# Designing a minibinder against an ALF repeat-containing protein

The target is an ALF repeat-containing protein from Promicromonospora.

Target sequence: MAHDPVPDPEEELRVAIATILGDPGTGKAVRAAAIKALDDGTVEAMTYFLETGRWIAQYEDDHVAVATVLADPSSGVAVRRAAIEALEDGSAEALASFLETGRWIAQDEDNRVAIATILGDPGTSAALRQAAVAALEGTPEDRAYFLETGRYEVE

Starting binder sequence: SMRPLTEEEAEELRQELREAVAKLPTPYDSIKYVVKYYLRAPENQHEVVAEALGNAVEAYPASN

Structure prediction before any mutation:
């Protein structure tokens, strides 16, 4: 009896919070709230973090992340428009969806416009034009690579 | 679509935003304020307001 493992609810809470801290995807506000809950160390504080506090902090992280995209001068027209739409909605779901999916769809739209601009430039070499067409026919990752790197590798 | 701000109008807007942000108690409050301002602002103010938003985001404390 004395040696049988018994779940330790307090230890389970600490492990769950530590798992969140160990996730490289965890944002700044969630990390701060997790550390504060562990510093307090009571079941009440740790339970509150896991059930409520982490989601309030997650909203802050997402809100700041979308605001950061909107503030970035390198953001293109489609990315900026999608960020504005998410911020106008203001829901946790809208912000998270933008960061997970909508931002990258919009980024690819901006990338395709940038590549089309290269194709329309009379100064574009035949080699560069061929690479641009290949990127447009490829994946979103092919288009990003072309704009960031591949365009500078051709004559 | 609206005409661009003059230099004087742009500087007045920057000053207004700096003064408003200076009254707020946390960096996150500043970000929220400037986001709200951006969403209500006419298009010709967006460049200046985005600059203020960038300043507010830069001031947001780094976490480890």
């Amino acid at each position: 009896m004395a040696h049988d493992p018994v779940p330790d609810p307090e230890e389970e809470l600490r492990v769950a919070i530590a798992t969140i801290l160990g996730d490289p995807g965890t944002g700044k506000a969630v990390r701060a709230a997790a550390i504060k809950a562990l510093d307090d160390g009571t079941v009440e504080a740790m339970t509150y973090f896991l059930e409520t506090g982490r989601w309030i902090a997650q909203y802050e992280d997402d809100h700041v992340a979308v605001a950061t995209v909107l503030a970035d001068p390198s953001s293109g027209v489609a990315v900026r428009r999608a960020a504005i739409e998410a911020l106008e909605d203001g829901s946790a779901e809208a912000l998270a969806s933008f960061l997970e999916t909508g931002r990258w769809i919009a980024q690819d739209e901006d990338n395709r416009v940038a590549i089309a601009t290269i194709l329309g430039d009379p100064g574009t070499s035949a080699a560069l034009r061929q690479a641009a067409v290949a990127a447009l026919e490829g994946t979103p990752e092919d288009r990003a690579y072309f704009l960031e790197t591949g365009r500078y590798e051709v004559e | 679509s609206m005409r661009p701000l003059t230099e004087e109008e742009a500087e007045e807007l920057r000053q207004e935003l700096r003064e408003a942000v200076a009254k707020l108690p946390t960096p996150y409050d500043s970000i929220k304020y400037v986001v709200k301002y951006y969403l209500r602002a006419p298009e010709n103010q967006h460049e200046v307001v985005a600059e203020a938003l960038g300043n507010a985001v830069e001031a947001y404390p780094a976490s480890n």

All structures and binding effects described here are predicted by computation, not measured in a laboratory.

## Step 1

What happens when the binder takes Y28K in helix 2 and L53I in helix 3?

Predicted binding is greatly reduced. In the starting design, Tyr28 lies against the target's Glu60, His63 and Val64 and hydrogen-bonds to His63, while Leu53 meets target Ala67, Leu70 and Ala71. The variant cannot be placed reliably on the target, and either substitution could be responsible.

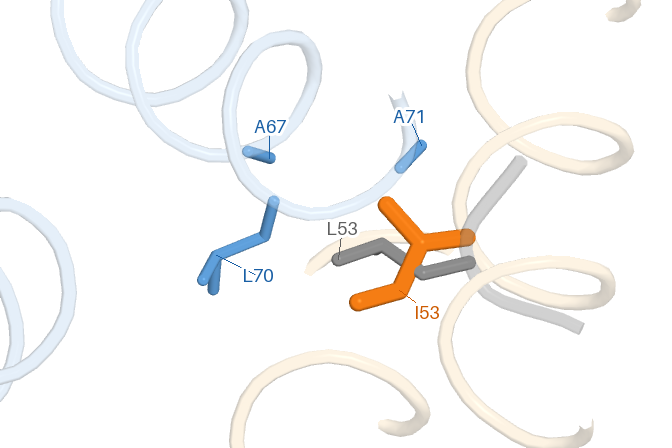
L53I beside target Ala67, Leu70 and Ala71, with the old side chain gray, the new one orange and target residues blue. Dashes in these pictures mark polar contacts in a single prediction; the discussion ignores those that don't recur across predictions.

## Step 2

How does the binder fare with V57A and Y60V, both in helix 3?

Predicted binding is sharply reduced. Val57 rests on target Thr68, and Tyr60 covers target Lys28 and Val64 while hydrogen-bonding to Glu60. No dependable complex emerges with the smaller side chains, plausibly because they give up both packing surface and that hydrogen bond.

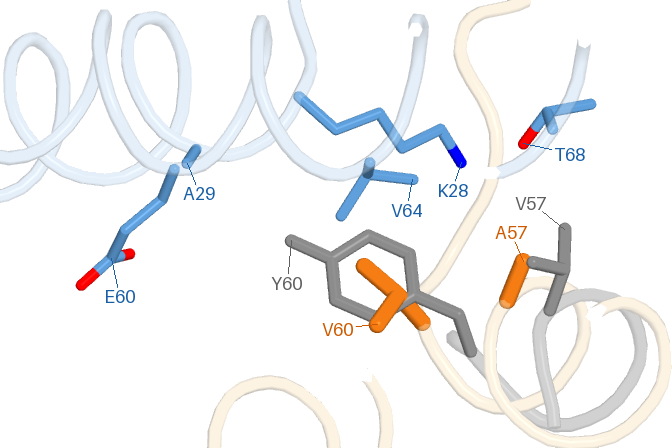
Y60V and V57A near target Lys28, Glu60, Val64 and Thr68.

## Step 3

What follows from V35A in binder helix 2 together with L53T in helix 3?

Predicted binding is much reduced. Val35 touches target Leu87, and Leu53 sits on the nonpolar patch around target Leu70. Both substitutions remove hydrophobic surface, which may explain why the variant finds no clear binding position.

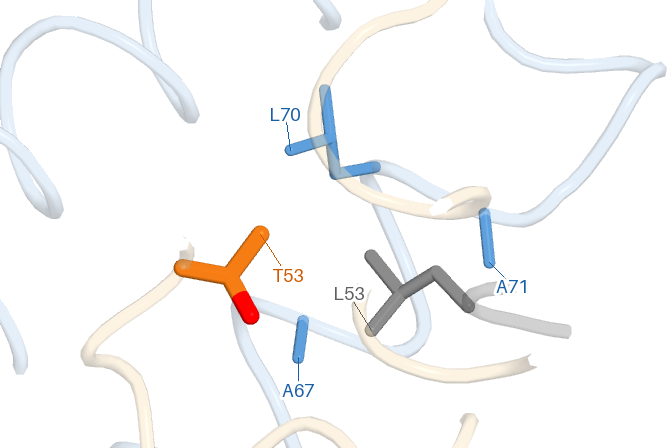
L53T, overlaid on the earlier design's pose, beside target Ala67, Leu70 and Ala71.

## Step 4

What do Y28H and L39N, both in binder helix 2, do?

They leave predicted binding greatly reduced. Histidine offers a smaller ring than Tyr28 to the target surface around His63. Asparagine puts a polar amide where Leu39 meets target Leu87 and Glu88. The modelled arrangement is too uncertain to show which change matters more.

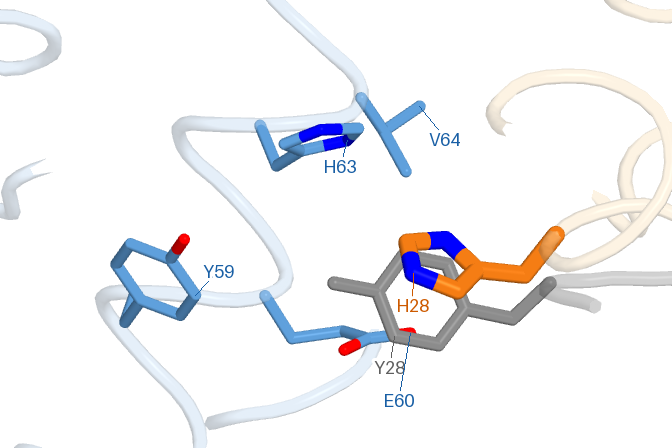
Y28H with target Tyr59, Glu60, His63 and Val64.

## Step 5

How do K32R and L39M in binder helix 2 compare with the incumbent?

Predicted binding is reduced. Lys32 leans on target His63, and Leu39 on target Leu87 and Glu88. Arginine keeps the positive charge and methionine stays hydrophobic, yet the variant has no trustworthy placement. Shape may matter here as well as chemical class.

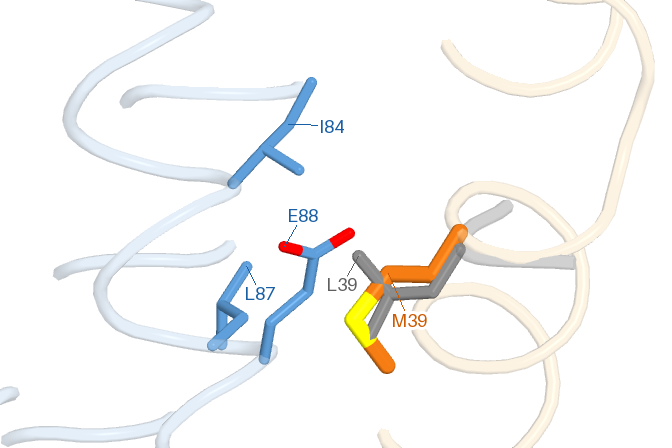
L39M near target Ile84, Leu87 and Glu88.

## Step 6

What is the effect of Y60W in binder helix 3?

Predicted binding is improved, and this design becomes the incumbent. Trp60 keeps the tyrosine's packing on target Lys28 and Val64 and its hydrogen bond to Glu60, and now also lies against Glu60 and Asp61. The larger ring probably covers more surface while still supplying a hydrogen-bond donor. This comes despite binder Ser63 no longer packing on target Lys28.

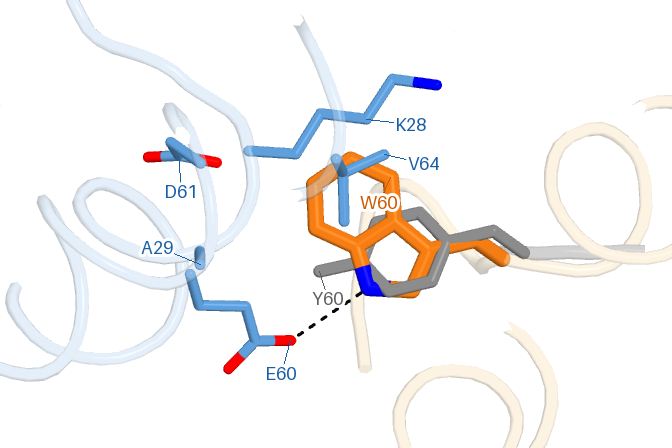
Y60W among target Lys28, Glu60, Asp61 and Val64.

## Step 7

What happens with K32L in binder helix 2 and L53I in helix 3?

Predicted binding is heavily reduced, and no convincing complex forms. Leucine removes the charge of Lys32 beside target His63, while isoleucine moves a branch toward the backbone where Leu53 meets target Ala67, Leu70 and Ala71. L53I also appears in step 1, which makes it suspect, but neither step isolates it.

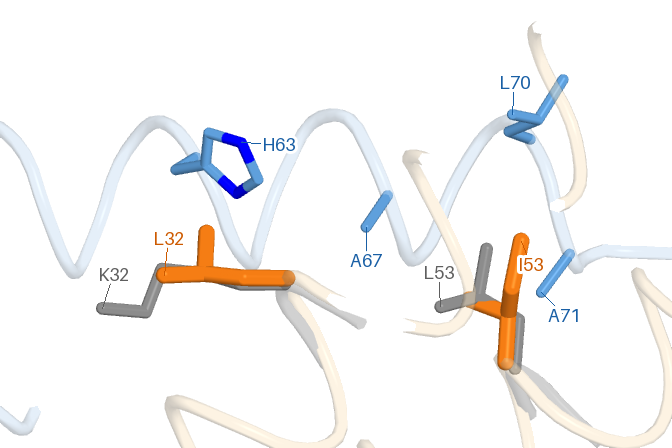
L53I and K32L beside target His63, Ala67, Leu70 and Ala71.

## Step 8

How does the binder respond to Y28R in helix 2 with A50M in helix 3?

Predicted binding is greatly reduced. Arginine replaces the ring resting on target Glu60, His63 and Val64, and methionine lengthens a side chain that only grazes target Leu70 and Ala71. With no reliable binding geometry, their separate effects are unknown.

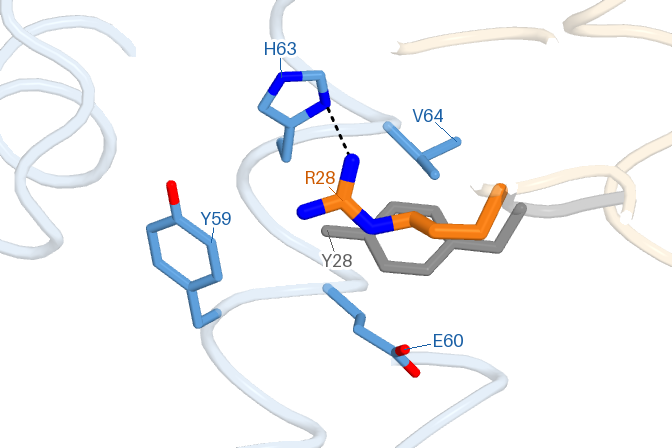
Y28R near target Tyr59, Glu60, His63 and Val64.

## Step 9

What comes of V57I and P61Y in binder helix 3?

The pair improves predicted binding, and both substitutions are carried forward. Ile57 keeps valine's contact with target Thr68 and extends to Ala67. Pro61 only brushes target Lys28, whereas Tyr61 forms a backbone hydrogen bond with it, as binder Trp60 and Ser63 now do. Fuller packing, a readjusted helix end or both could account for the gain.

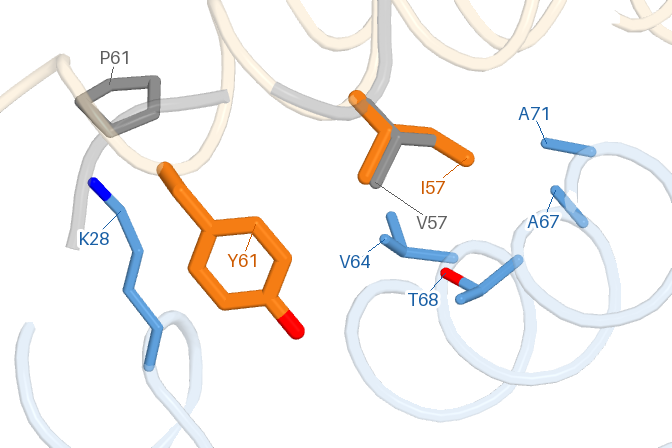
V57I and P61Y with target Lys28, Val64, Ala67 and Thr68.

## Step 10

Where do L39R in binder helix 2 and L53G in helix 3 leave the design?

Predicted binding is severely reduced, with no credible placement on the target. Leu39 in the incumbent touches target Ile84, Leu87 and Glu88, so arginine brings charge to a partly nonpolar spot. Glycine removes the side chain that covers target Ala67, Leu70 and Ala71, and also tends to destabilize helices.

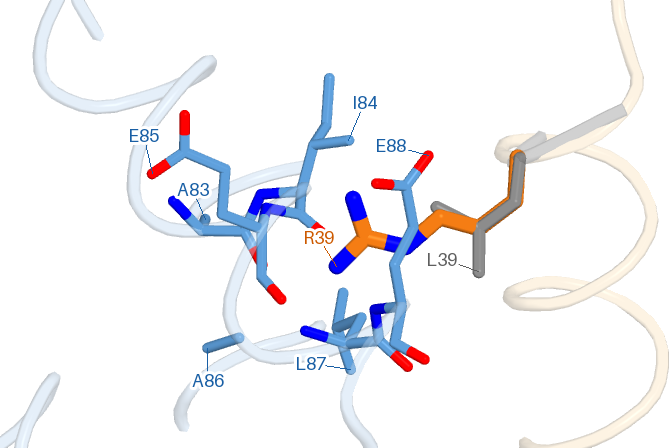
L39R, overlaid on the earlier design's pose, near target Ile84, Leu87 and Glu88.

## Step 11

What do K32S and V35T in binder helix 2 do?

Predicted binding is greatly reduced. Ser32 hardly reaches target His63, which lysine packs against. Thr35 still meets target Leu87, but has a hydroxyl in place of one of valine's methyl groups. Lost reach and added polarity at a hydrophobic contact are both plausible causes.

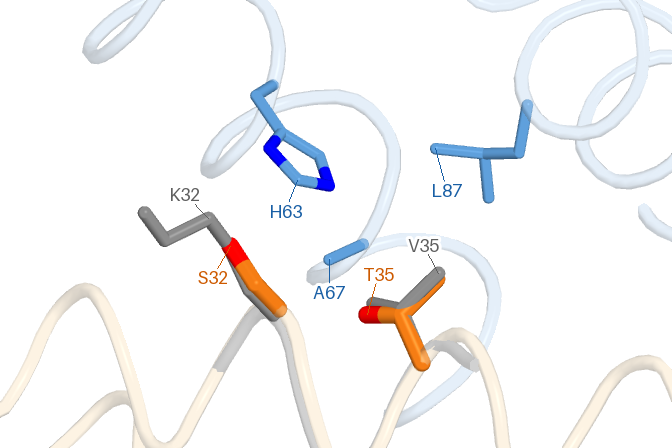
V35T and K32S with target His63, Ala67 and Leu87.

## Step 12

How does Y28R in binder helix 2 fare on its own?

Predicted binding is reduced. Arg28 preserves tyrosine's packing partners and the hydrogen bond to target His63, and both it and binder Lys32 form salt bridges with target Glu60. Binder Val35 gains contact with target His63, and Trp60 with target Ala29. However, Lys32 leaves His63, and Trp60 loses its packing and hydrogen bond with Glu60. The salt bridges apparently do not repay the loss of the ring and the rearrangement around it.

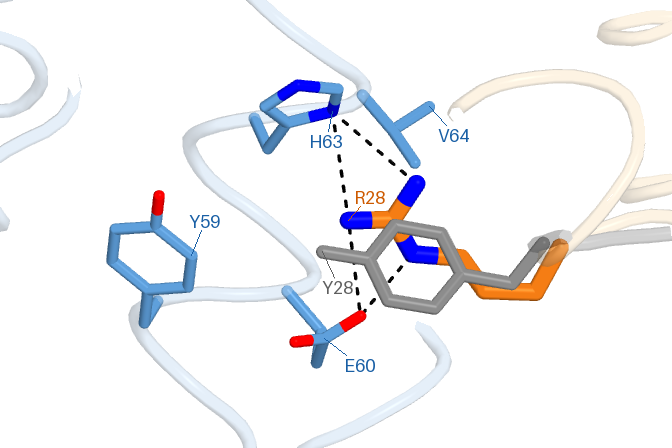
Y28R among target Tyr59, Glu60, His63 and Val64.

## Step 13

What results from V34L in binder helix 2 and A50L in helix 3?

Predicted binding is improved, and both substitutions join the incumbent. Leu50 packs against target Leu70, which alanine scarcely reaches, although binder Leu53 gives up Leu70 and Leu39 gives up target Ile84. Neither valine nor leucine at binder position 34 touches the target consistently. The new leucine-to-leucine contact is a reasonable explanation, but V34L could contribute through the binder's fold.

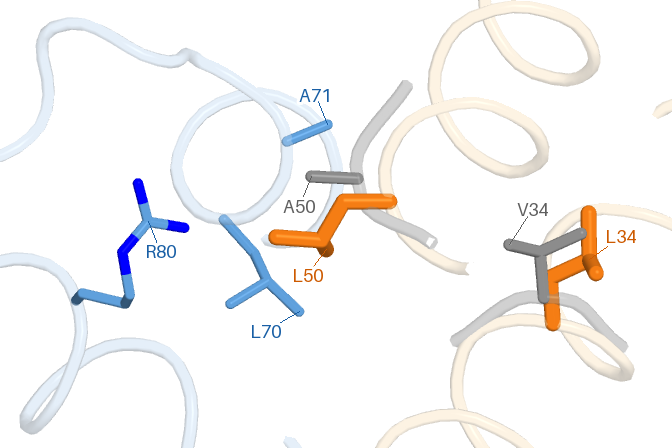
A50L and V34L with target Leu70, Ala71 and Arg80.

## Step 14

What happens with L39Q in binder helix 2 and G54M in helix 3?

Predicted binding is reduced. Gln39 touches target Glu88 just as leucine does, and Met54 packs on target Ala71, which glycine only skims. The contacts do not explain the decline.

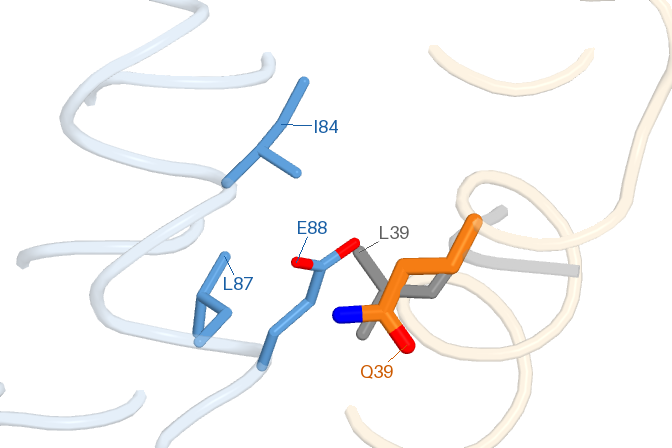
L39Q beside target Ile84, Leu87 and Glu88.

## Step 15

What is the effect of I57R in binder helix 3?

Predicted binding is sharply reduced. Arg57 still touches target Thr68 but loses isoleucine's contact with Ala67. A long, charged side chain seems poorly suited to this uncharged patch, where burying it would cost hydration.

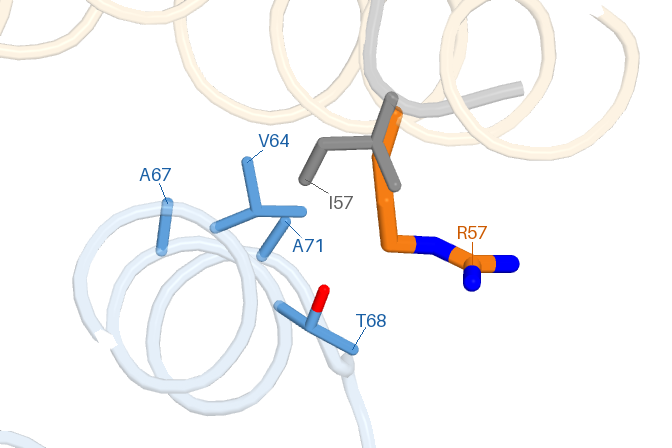
I57R near target Val64, Ala67, Thr68 and Ala71.

## Step 16

How does Y61L in binder helix 3 compare?

Predicted binding is essentially unchanged, so the incumbent keeps Tyr61. By now the tyrosine only brushes target Lys28 and Val64, and leucine likewise just grazes Lys28. The ring itself therefore seems to contribute little.

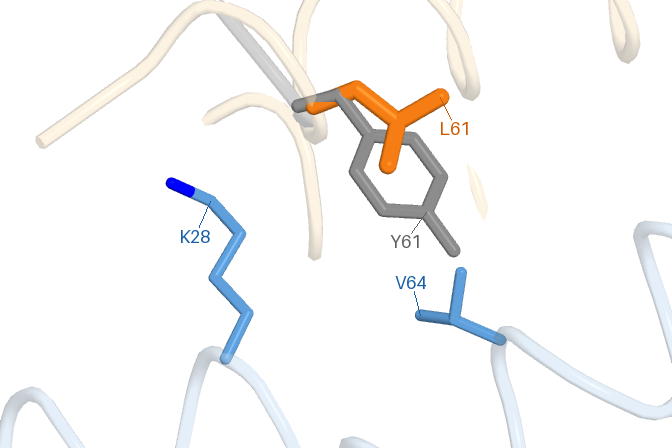
Y61L with target Lys28 and Val64.

## Step 17

What follows from L39I in binder helix 2 and N64S at the binder's C-terminus?

Together they reduce predicted binding. Ile39 retains the contact with target Glu88, and Ser64, like asparagine, is only marginally in touch with target Lys28. Binder Leu53 loses target Ala67, which hints at a small shift, but the cause remains unclear.

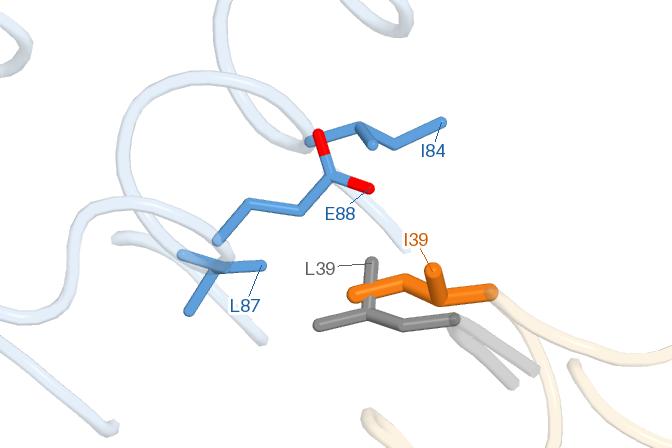
L39I beside target Ile84, Leu87 and Glu88.

## Step 18

What does I57F in binder helix 3 do?

Predicted binding is reduced. Phe57 adds target Val64 and Ala71 to isoleucine's partners, Ala67 and Thr68. Meanwhile binder Leu53 loses target Ala67 and Ala71, and Leu50 moves from target Leu70 to Ala71. The bulky ring appears to gain its contacts at its neighbors' expense.

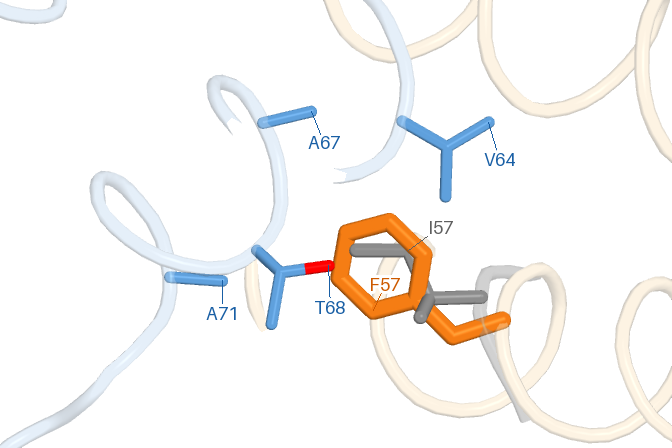
I57F among target Val64, Ala67, Thr68 and Ala71.

## The resulting design

The best design is the incumbent from step 13, carrying V34L, A50L, V57I, Y60W and P61Y. Its predicted binding is greatly improved over the start, and its interface is modelled with confidence.

Final binder sequence: SMRPLTEEEAEELRQELREAVAKLPTPYDSIKYLVKYYLRAPENQHEVVLEALGNAIEAWYASN

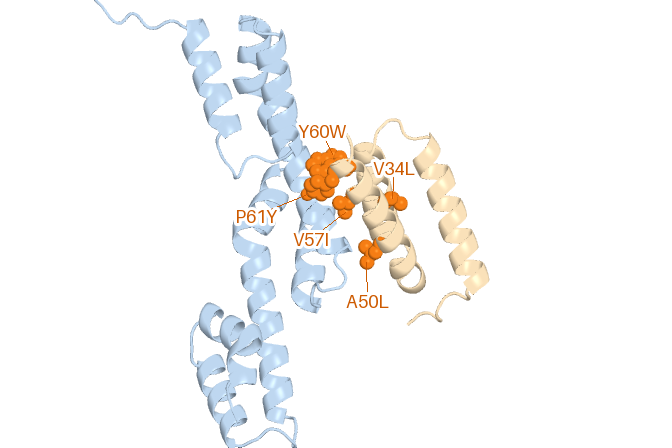
The whole final complex, with the target pale blue, the binder pale orange and the side chains that differ from the start as orange spheres.

## What this target wants from a binder

The predictions favor aromatic side chains around the target's Glu60 and Val64. Binder Tyr28 packs there and hydrogen-bonds to target His63, while Trp60 hydrogen-bonds to Glu60 and reaches target Lys28. Binder Ile31 and Lys32 support this region by touching Val64 and His63, respectively.

Along target Ala67, Thr68, Leu70 and Ala71, they favor medium-sized aliphatic side chains: binder Leu50, Leu53 and Ile57. Position 57 prefers isoleucine to either arginine or phenylalanine. Nearby, binder Val35 meets target Leu87, Tyr38 covers Leu70 and Ile84, and Leu39 touches Glu88. Binder position 61 accepts tyrosine or leucine.

The predictions argue against trading the ring of Tyr28 for a positive charge, and against putting charge or excess bulk at position 57. Every variant that alters binder Lys32, Val35, Leu39 or Leu53 also fares worse, though always with a second substitution, so the case for keeping each is less direct. An added contact or salt bridge is not enough if it disturbs the neighboring packing.